Scientist: The target is 2-iminobutanoate/2-iminopropanoate deaminase: MSSLVRKVISTAKAPAAIGPYSQAVQVDRTVYVSGQVGLDPSSGKLVPGGVVEETKQALTNMGEILKAAGCDFTNVVKTTVLLADMNDFTTVNEIYKQYFKSNFPARAAYQVAALPLGSRVEIEAIAVQGPLSIATL

The starting nanobody, numbered sequentially like the target, is: EVQLVESGGGLVQPGRSLTLSCAASGFSVSTNVMGWYRQAPGKQRELVAAIGGGRTFYADSVKGRFTISRDNAKNSIYLQMNSLRPEDTALYYCAAGKDIRTFKYWGQGTQVTVSS

Modelled complex:
Amino acid sequence: MSSLVRKVISTAKAPAAIGPYSQAVQVDRTVYVSGQVGLDPSSGKLVPGGVVEETKQALTNMGEILKAAGCDFTNVVKTTVLLADMNDFTTVNEIYKQYFKSNFPARAAYQVAALPLGSRVEIEAIAVQGPLSIATL
Amino acid sequence: EVQLVESGGGLVQPGRSLTLSCAASGFSVSTNVMGWYRQAPGKQRELVAAIGGGRTFYADSVKGRFTISRDNAKNSIYLQMNSLRPEDTALYYCAAGKDIRTFKYWGQGTQVTVSS
Repeated sequence: MSSLVRKVISTAKAPAAIGPYSQAVQVDRTVYVSGQVGLDPSSGKLVPGGVVEETKQALTNMGEILKAAGCDFTNVVKTTVLLADMNDFTTVNEIYKQYFKSNFPARAAYQVAALPLGSRVEIEAIAVQGPLSIATL
Repeated sequence: EVQLVESGGGLVQPGRSLTLSCAASGFSVSTNVMGWYRQAPGKQRELVAAIGGGRTFYADSVKGRFTISRDNAKNSIYLQMNSLRPEDTALYYCAAGKDIRTFKYWGQGTQVTVSS
């Protein structure tokens, strides 16, 4: 029985993963993307503008990691949306649908006690590489 | 008891260099993420550089000019600051945590002033 290959995915265009984690890890065709917050990768600061701008930046960061894994948003099959305040969910959802336009990922969304750096939102994803066919039946 | 003690700040002319040190006690720098932050008057505190897990981070404003390093034998980290500019004037402090997003321990800071 052959072993599966575990591959670390890394790009300078997303916030550096300094600590006991990777930006993403790939096993076979499955890509596990670390939760993204609204950090500007060049400055290391949260973007100004609250949950709206933080959501845009978090999804931009995710997009760069997906690209480094040979994927885009259409490869994402699962997301988890972590919120500092559940009252922000409608706002986050309006931005989210600008990136996930069809064949939507399975999703959990919930409020947490705290997010890194006082972030208002964190989004993690699981993606699957390669062409994905849409089942008809 | 965890302590982080910064040193090496001072007044320096633009274009010159300065090395900051941070001595850690109560934990090992080799098993933590260490960072240098700075805060100028009236500004938010900003991450300048971080080191851990065999990786480094530099803010774009300092990339190519500043270097973070670690000496595990002395349980210390350093910030080599070259080509200093007036915009680098700030209180610089050392921080420790489990990753770049969760710094838990902080030093008291060392002042760096860059002026003619």

Every structure and outcome here is a prediction, with no binding measurements involved.

What does V33->Y do in the binder's CDR1?

Colleague: V33 rests against target I18. With tyrosine, the modelled interaction gets much weaker, so the starting design remains our reference, the best so far. The variant has no reliable placement on the target, perhaps because the ring cannot fit where valine does.

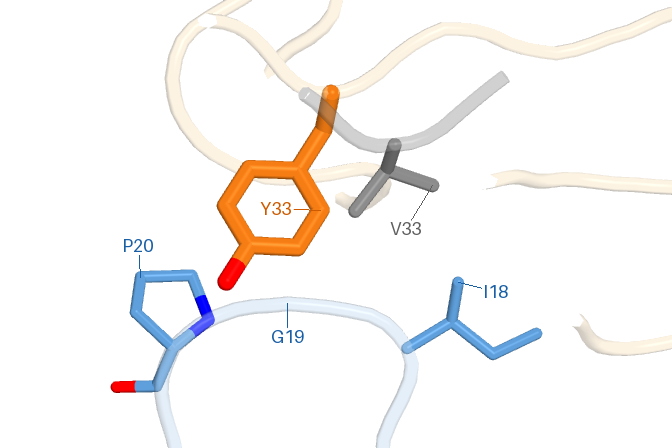
V33->Y is shown near target I18, G19 and P20, with the old side chain gray, the new one orange and target residues blue. These views use one predicted model apiece and draw its polar contacts as dashes; the discussion ignores those that don't recur across predictions.

Scientist: What about K98->P in CDR3?

Colleague: The lysine only grazes target G19 and P20. Proline is predicted to improve binding and joins the reference. Its contacts are just as faint, so they don't explain the gain. Proline restricts the backbone and may hold the loop in a useful shape.

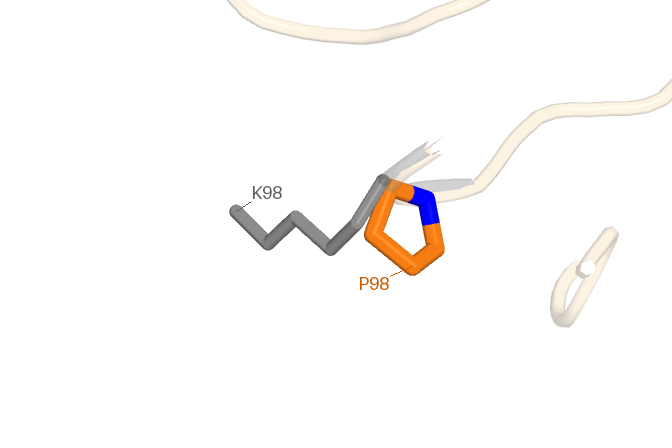
K98->P is shown, with no target residue near enough to draw.

Scientist: And F57->R in CDR2?

Colleague: F57 lies against target A16 and I18. The arginine variant is far less likely to bind, by the model, and is set aside. No dependable complex emerges. A charged group is probably a poor replacement for a ring covering nonpolar side chains.

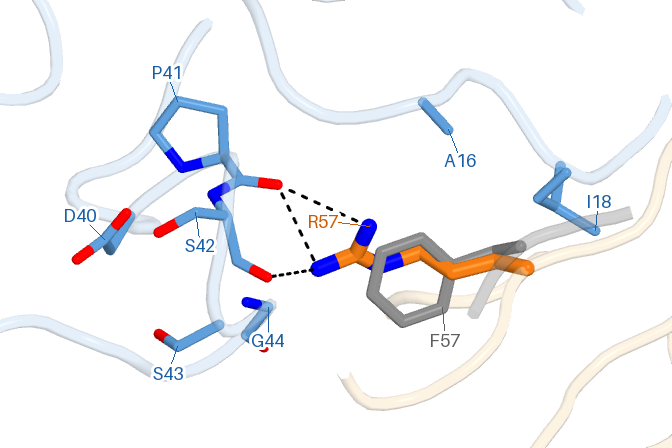
F57->R is shown with target A16, I18 and D40 through G44.

Scientist: Suppose R55->N and I100->R come together?

Colleague: In this reference, R55 in CDR2 brushes target A17 and I18, while I100 in CDR3 packs against I18 and shares a backbone hydrogen bond with it. The pair is predicted to impair binding severely and is dropped. The binder's position becomes uncertain. Charge beside I18 could be costly, but either substitution may be responsible.

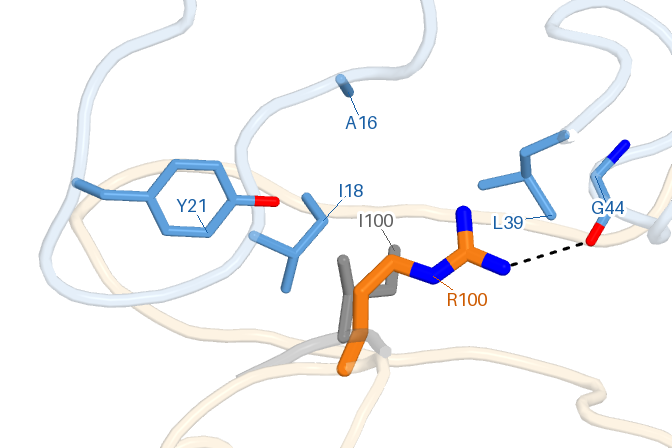
I100->R is shown with target A16, I18, Y21, L39 and G44.

Scientist: How does I100->L fare alone?

Colleague: It replaces the same isoleucine against target I18. The modelled interaction gets far weaker, so I100 stays. Although leucine is equally large and nonpolar, the binder cannot be placed with confidence. That suggests shape matters here: isoleucine branches closer to the backbone than leucine does.

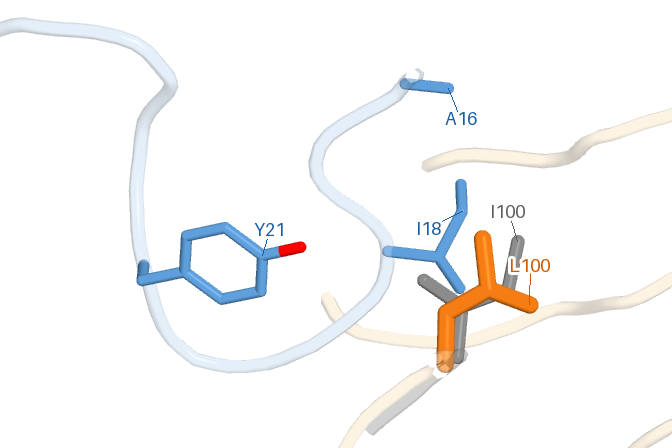
I100->L is shown with target A16, I18 and Y21.

Scientist: What happens with A59->D in CDR2?

Colleague: A59 lightly touches target S42 and S43. Aspartate is predicted to diminish binding and isn't kept. It retains only a faint contact with S43, so its charge may lose some surrounding water without gaining a partner.

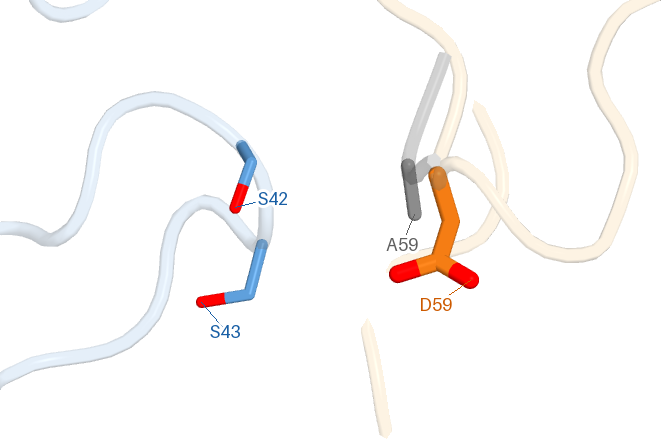
A59->D is shown beside target S42 and S43.

Scientist: And A59->P at the same position?

Colleague: Again we start from alanine's light contact with those serines. Proline is predicted to boost binding greatly, and the reference now carries both P59 and P98. P59 settles against target S43. Its ring probably supplies a packing surface while steadying the binder's backbone.

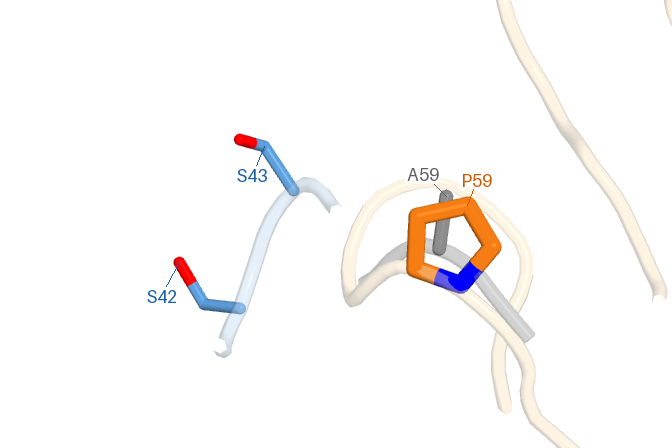
A59->P is shown beside target S42 and S43.

Scientist: The next step combines R55->F and R101->Y. What do those arginines touch?

Colleague: R55 now hydrogen bonds to the target backbone at A17 and Y21. R101, in CDR3, lies against target P116 and L117 and forms a salt bridge with E122. By the model, the variant is much less likely to bind, so both arginines stay. No trustworthy arrangement is found. The rings probably cannot replace arginine's polar interactions, though the two effects can't be separated.

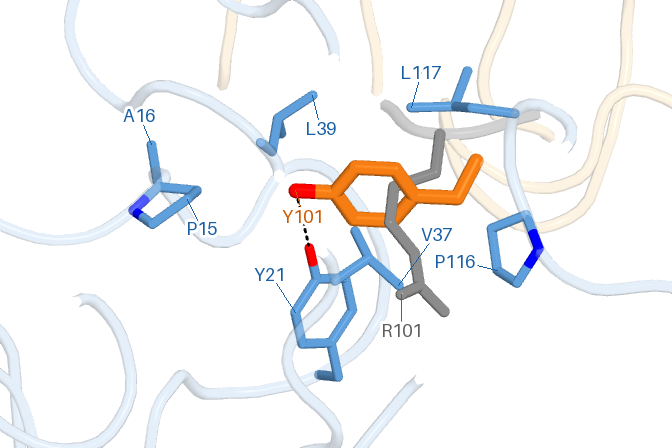
R101->Y is shown with target residues including Y21, L39, P116 and L117.

Scientist: What about I51->V with R101->H?

Colleague: I51 in CDR2 just reaches target I18, and R101 meets target P116, L117 and E122. The modelled interaction gets weaker, leaving the reference unchanged. V51 still skims I18. H101 packs against target L39, P116 and L117 but lacks the salt bridge, plausibly because histidine is shorter and mostly neutral. The valine may also contribute to the decline.

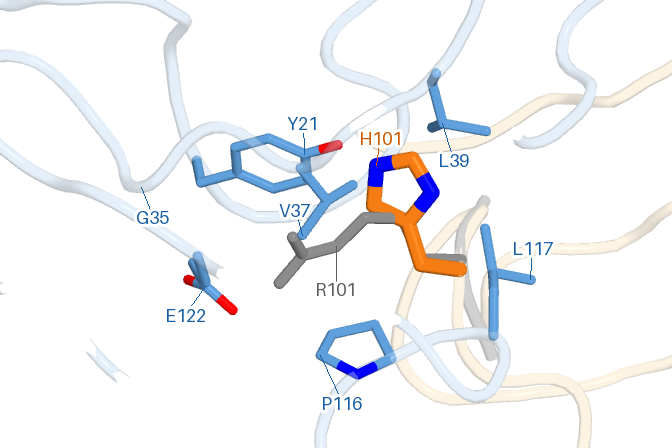
R101->H is shown with target residues including L39, P116, L117 and E122.

Scientist: How does P59->G turn out?

Colleague: P59 sits against target S43. Glycine is predicted to diminish binding sharply, so proline remains. G59 only grazes target S42, and neighboring binder D60 loses its backbone hydrogen bond to that serine. Glycine's flexibility may unsettle the whole segment.

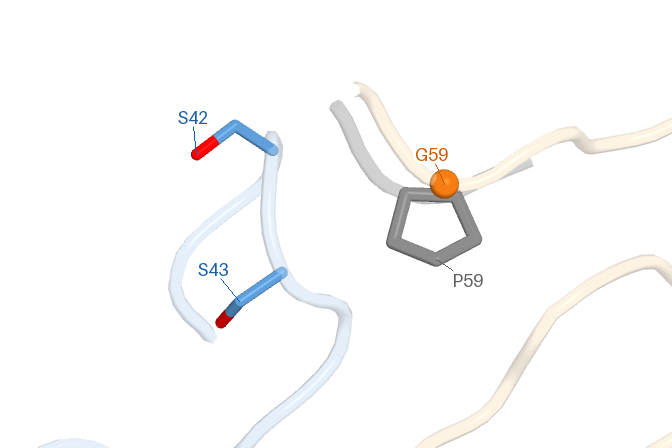
P59->G is shown beside target S42 and S43.

Scientist: And P98->N together with D99->T?

Colleague: P98 skims target G19 and P20, and D99 leans on target Y21. This pair makes the modelled interaction much weaker and isn't carried forward. The new residues keep those contacts, but binder R101 loses its salt bridge to target E122. Either substitution might shift CDR3 enough to misalign the arginine.

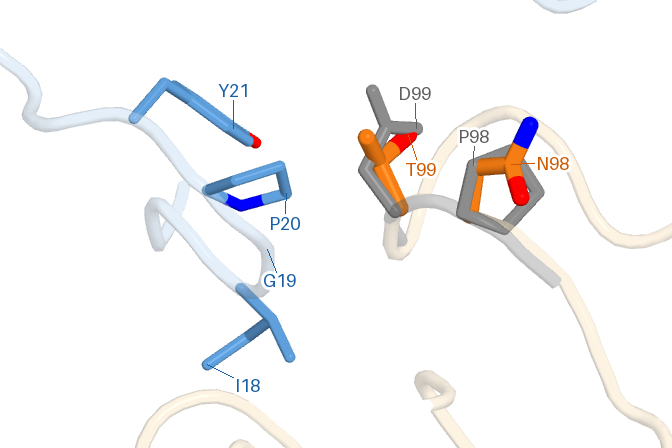
P98->N and D99->T are shown with target I18 through Y21.

Scientist: What comes of P59->T plus P98->Y?

Colleague: P59 meets target S43, while P98 is in marginal contact with target G19 and P20. Binding is far less likely, by the model, and the reference keeps its prolines. T59 merely brushes target S42 and S43, and Y98 adds no firmer contact. Binder E46 and R101 lose their salt bridges to target K45 and E122, respectively, and binder F57 comes off target G44. Such scattered losses suggest altered loop shapes, without singling out either substitution.

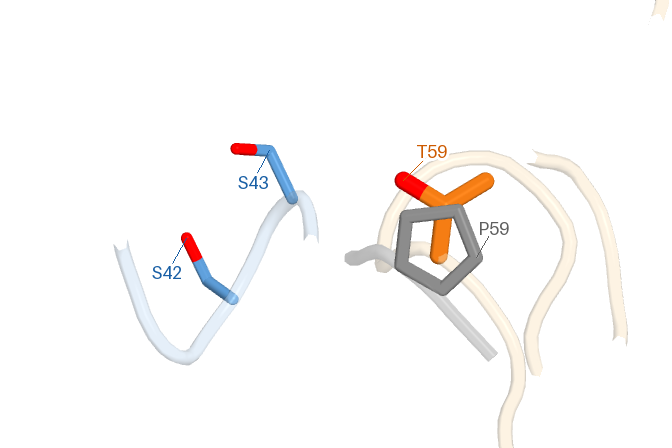
P59->T is shown beside target S42 and S43.

Scientist: What does the step with V33->I and R101->W give?

Colleague: V33 contacts target I18, and R101 spans target P116, L117 and E122. Together, the substitutions are predicted to impair binding heavily, so neither is kept. I33 packs against target I18 and G19. W101 hydrogen bonds to target Y21 and lies against L39, P116 and L117, while binder E46 gains packing with target K45. The missing E122 salt bridge, or crowding at binder position 33, may outweigh these additions.

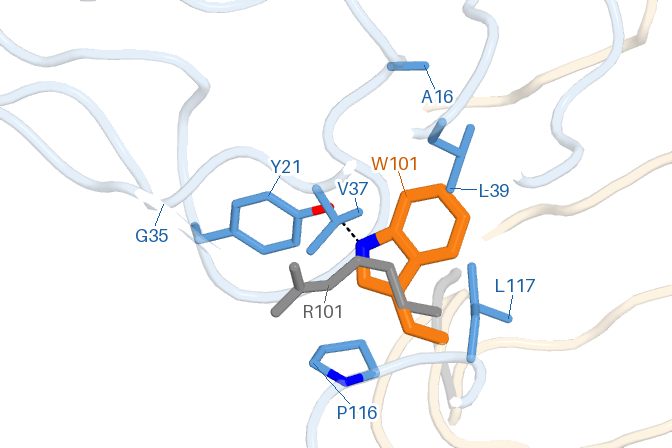
R101->W is shown with target residues including Y21, L39, P116 and L117.

Scientist: And if R101->W is paired with R55->L?

Colleague: Besides R101, that replaces the arginine bonded to the target backbone at A17 and Y21. The modelled interaction gets far weaker, and the reference holds. L55 rests on target I18, while binder F57 loses its packing there. W101 packs against target P15, L39, G44 and L117, and hydrogen bonds to Y21 and the A16 backbone. These contacts apparently cannot make up for the arginines' polar interactions, though neither substitution is isolated.

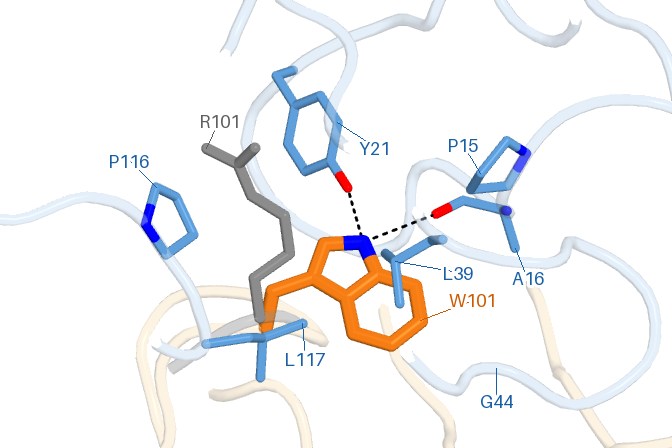
R101->W is shown with target residues including P15, A16, Y21, G44 and L117.

Scientist: How about G54->D in CDR2 with F103->W in CDR3?

Colleague: Neither original residue touches the target consistently. The pair is predicted to improve binding, and both enter the reference. D54 still has no stable contact, W103 just reaches target L117, and binder R101 gains a hydrogen bond to the backbone of target G35. The benefit may come indirectly from a better seated arginine, but neither substitution can be credited alone.

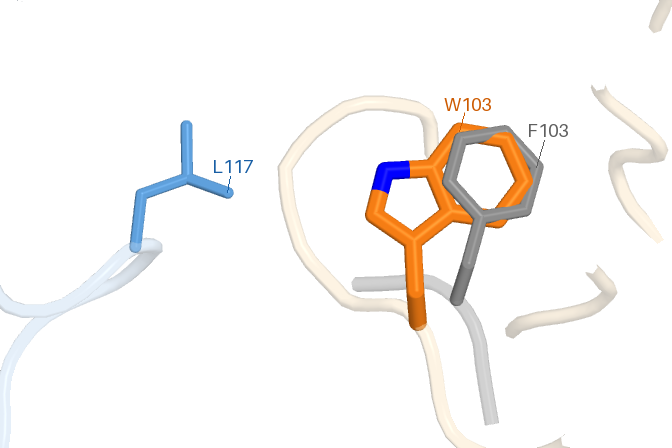
F103->W is shown beside target L117.

Scientist: What does I100->M do?

Colleague: I100 holds target I18 through packing and a backbone hydrogen bond. The methionine variant is less likely to bind, by the model, so isoleucine stays. Both interactions survive, leaving the decline unexplained by contacts. As with leucine, a differently shaped side chain may fit less snugly.

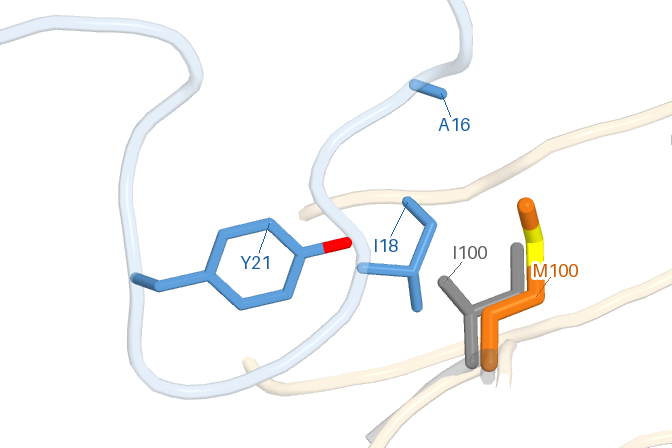
I100->M is shown with target A16, I18 and Y21.

Scientist: And P59->S?

Colleague: The proline rests on target S43. Serine is predicted to diminish binding and isn't adopted. It still packs against S43, but binder F57 loses its packing with target I18. This fits the idea that proline also helps organize nearby binder residues.

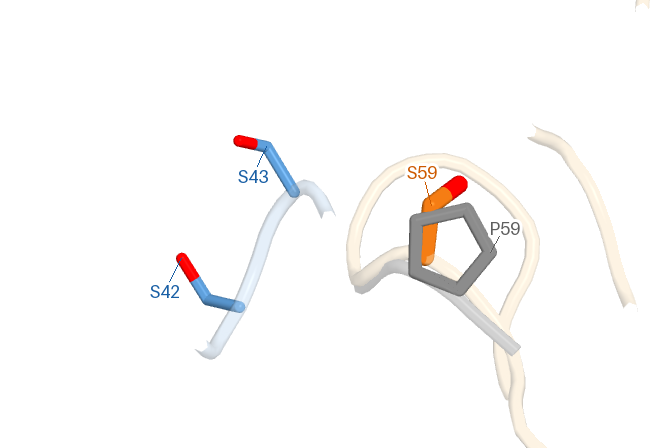
P59->S is shown beside target S42 and S43.

Scientist: Which design ranks highest overall?

Colleague: The one carrying G54->D, A59->P, K98->P and F103->W. Its modelled interaction is much stronger than the starting design's, and its interface is predicted with confidence. Its sequence is: EVQLVESGGGLVQPGRSLTLSCAASGFSVSTNVMGWYRQAPGKQRELVAAIGGDRTFYPDSVKGRFTISRDNAKNSIYLQMNSLRPEDTALYYCAAGPDIRTWKYWGQGTQVTVSS

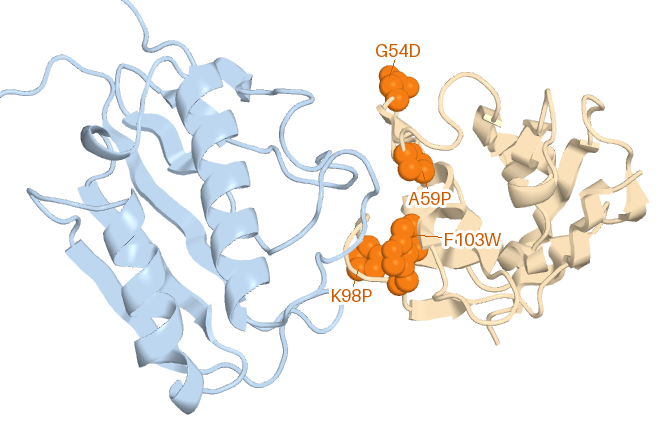
The whole final complex is shown with the target pale blue, the binder pale orange and side chains that differ from the start as orange spheres.

Scientist: What does this target want from a binder?

Colleague: The predictions favor closely fitted nonpolar side chains around target I18: a small valine at binder position 33, phenylalanine at 57 and isoleucine at 100. They favor arginine at 55, to hydrogen bond with the target backbone at A17, G19 and Y21, and at 101, to pair with target E122, bond to the G35 backbone and lie against P116 and L117.

Around that core, binder D99 meets target Y21, and binder D60, P59 and E46 meet target S42, S43 and K45, respectively. Proline is preferred at binder positions 59 and 98, probably for backbone shape, and D54 and W103 are favored as a pair.

The predictions argue against a bulky ring at 33, positive charge at 57, glycine or aspartate at 59, and even similar nonpolar replacements at 100. Every variant lacking R55 or R101 is also predicted to bind less well, though each carries two substitutions. Extra contacts appear to be a poor trade for those arginines' hydrogen bonds and salt bridge.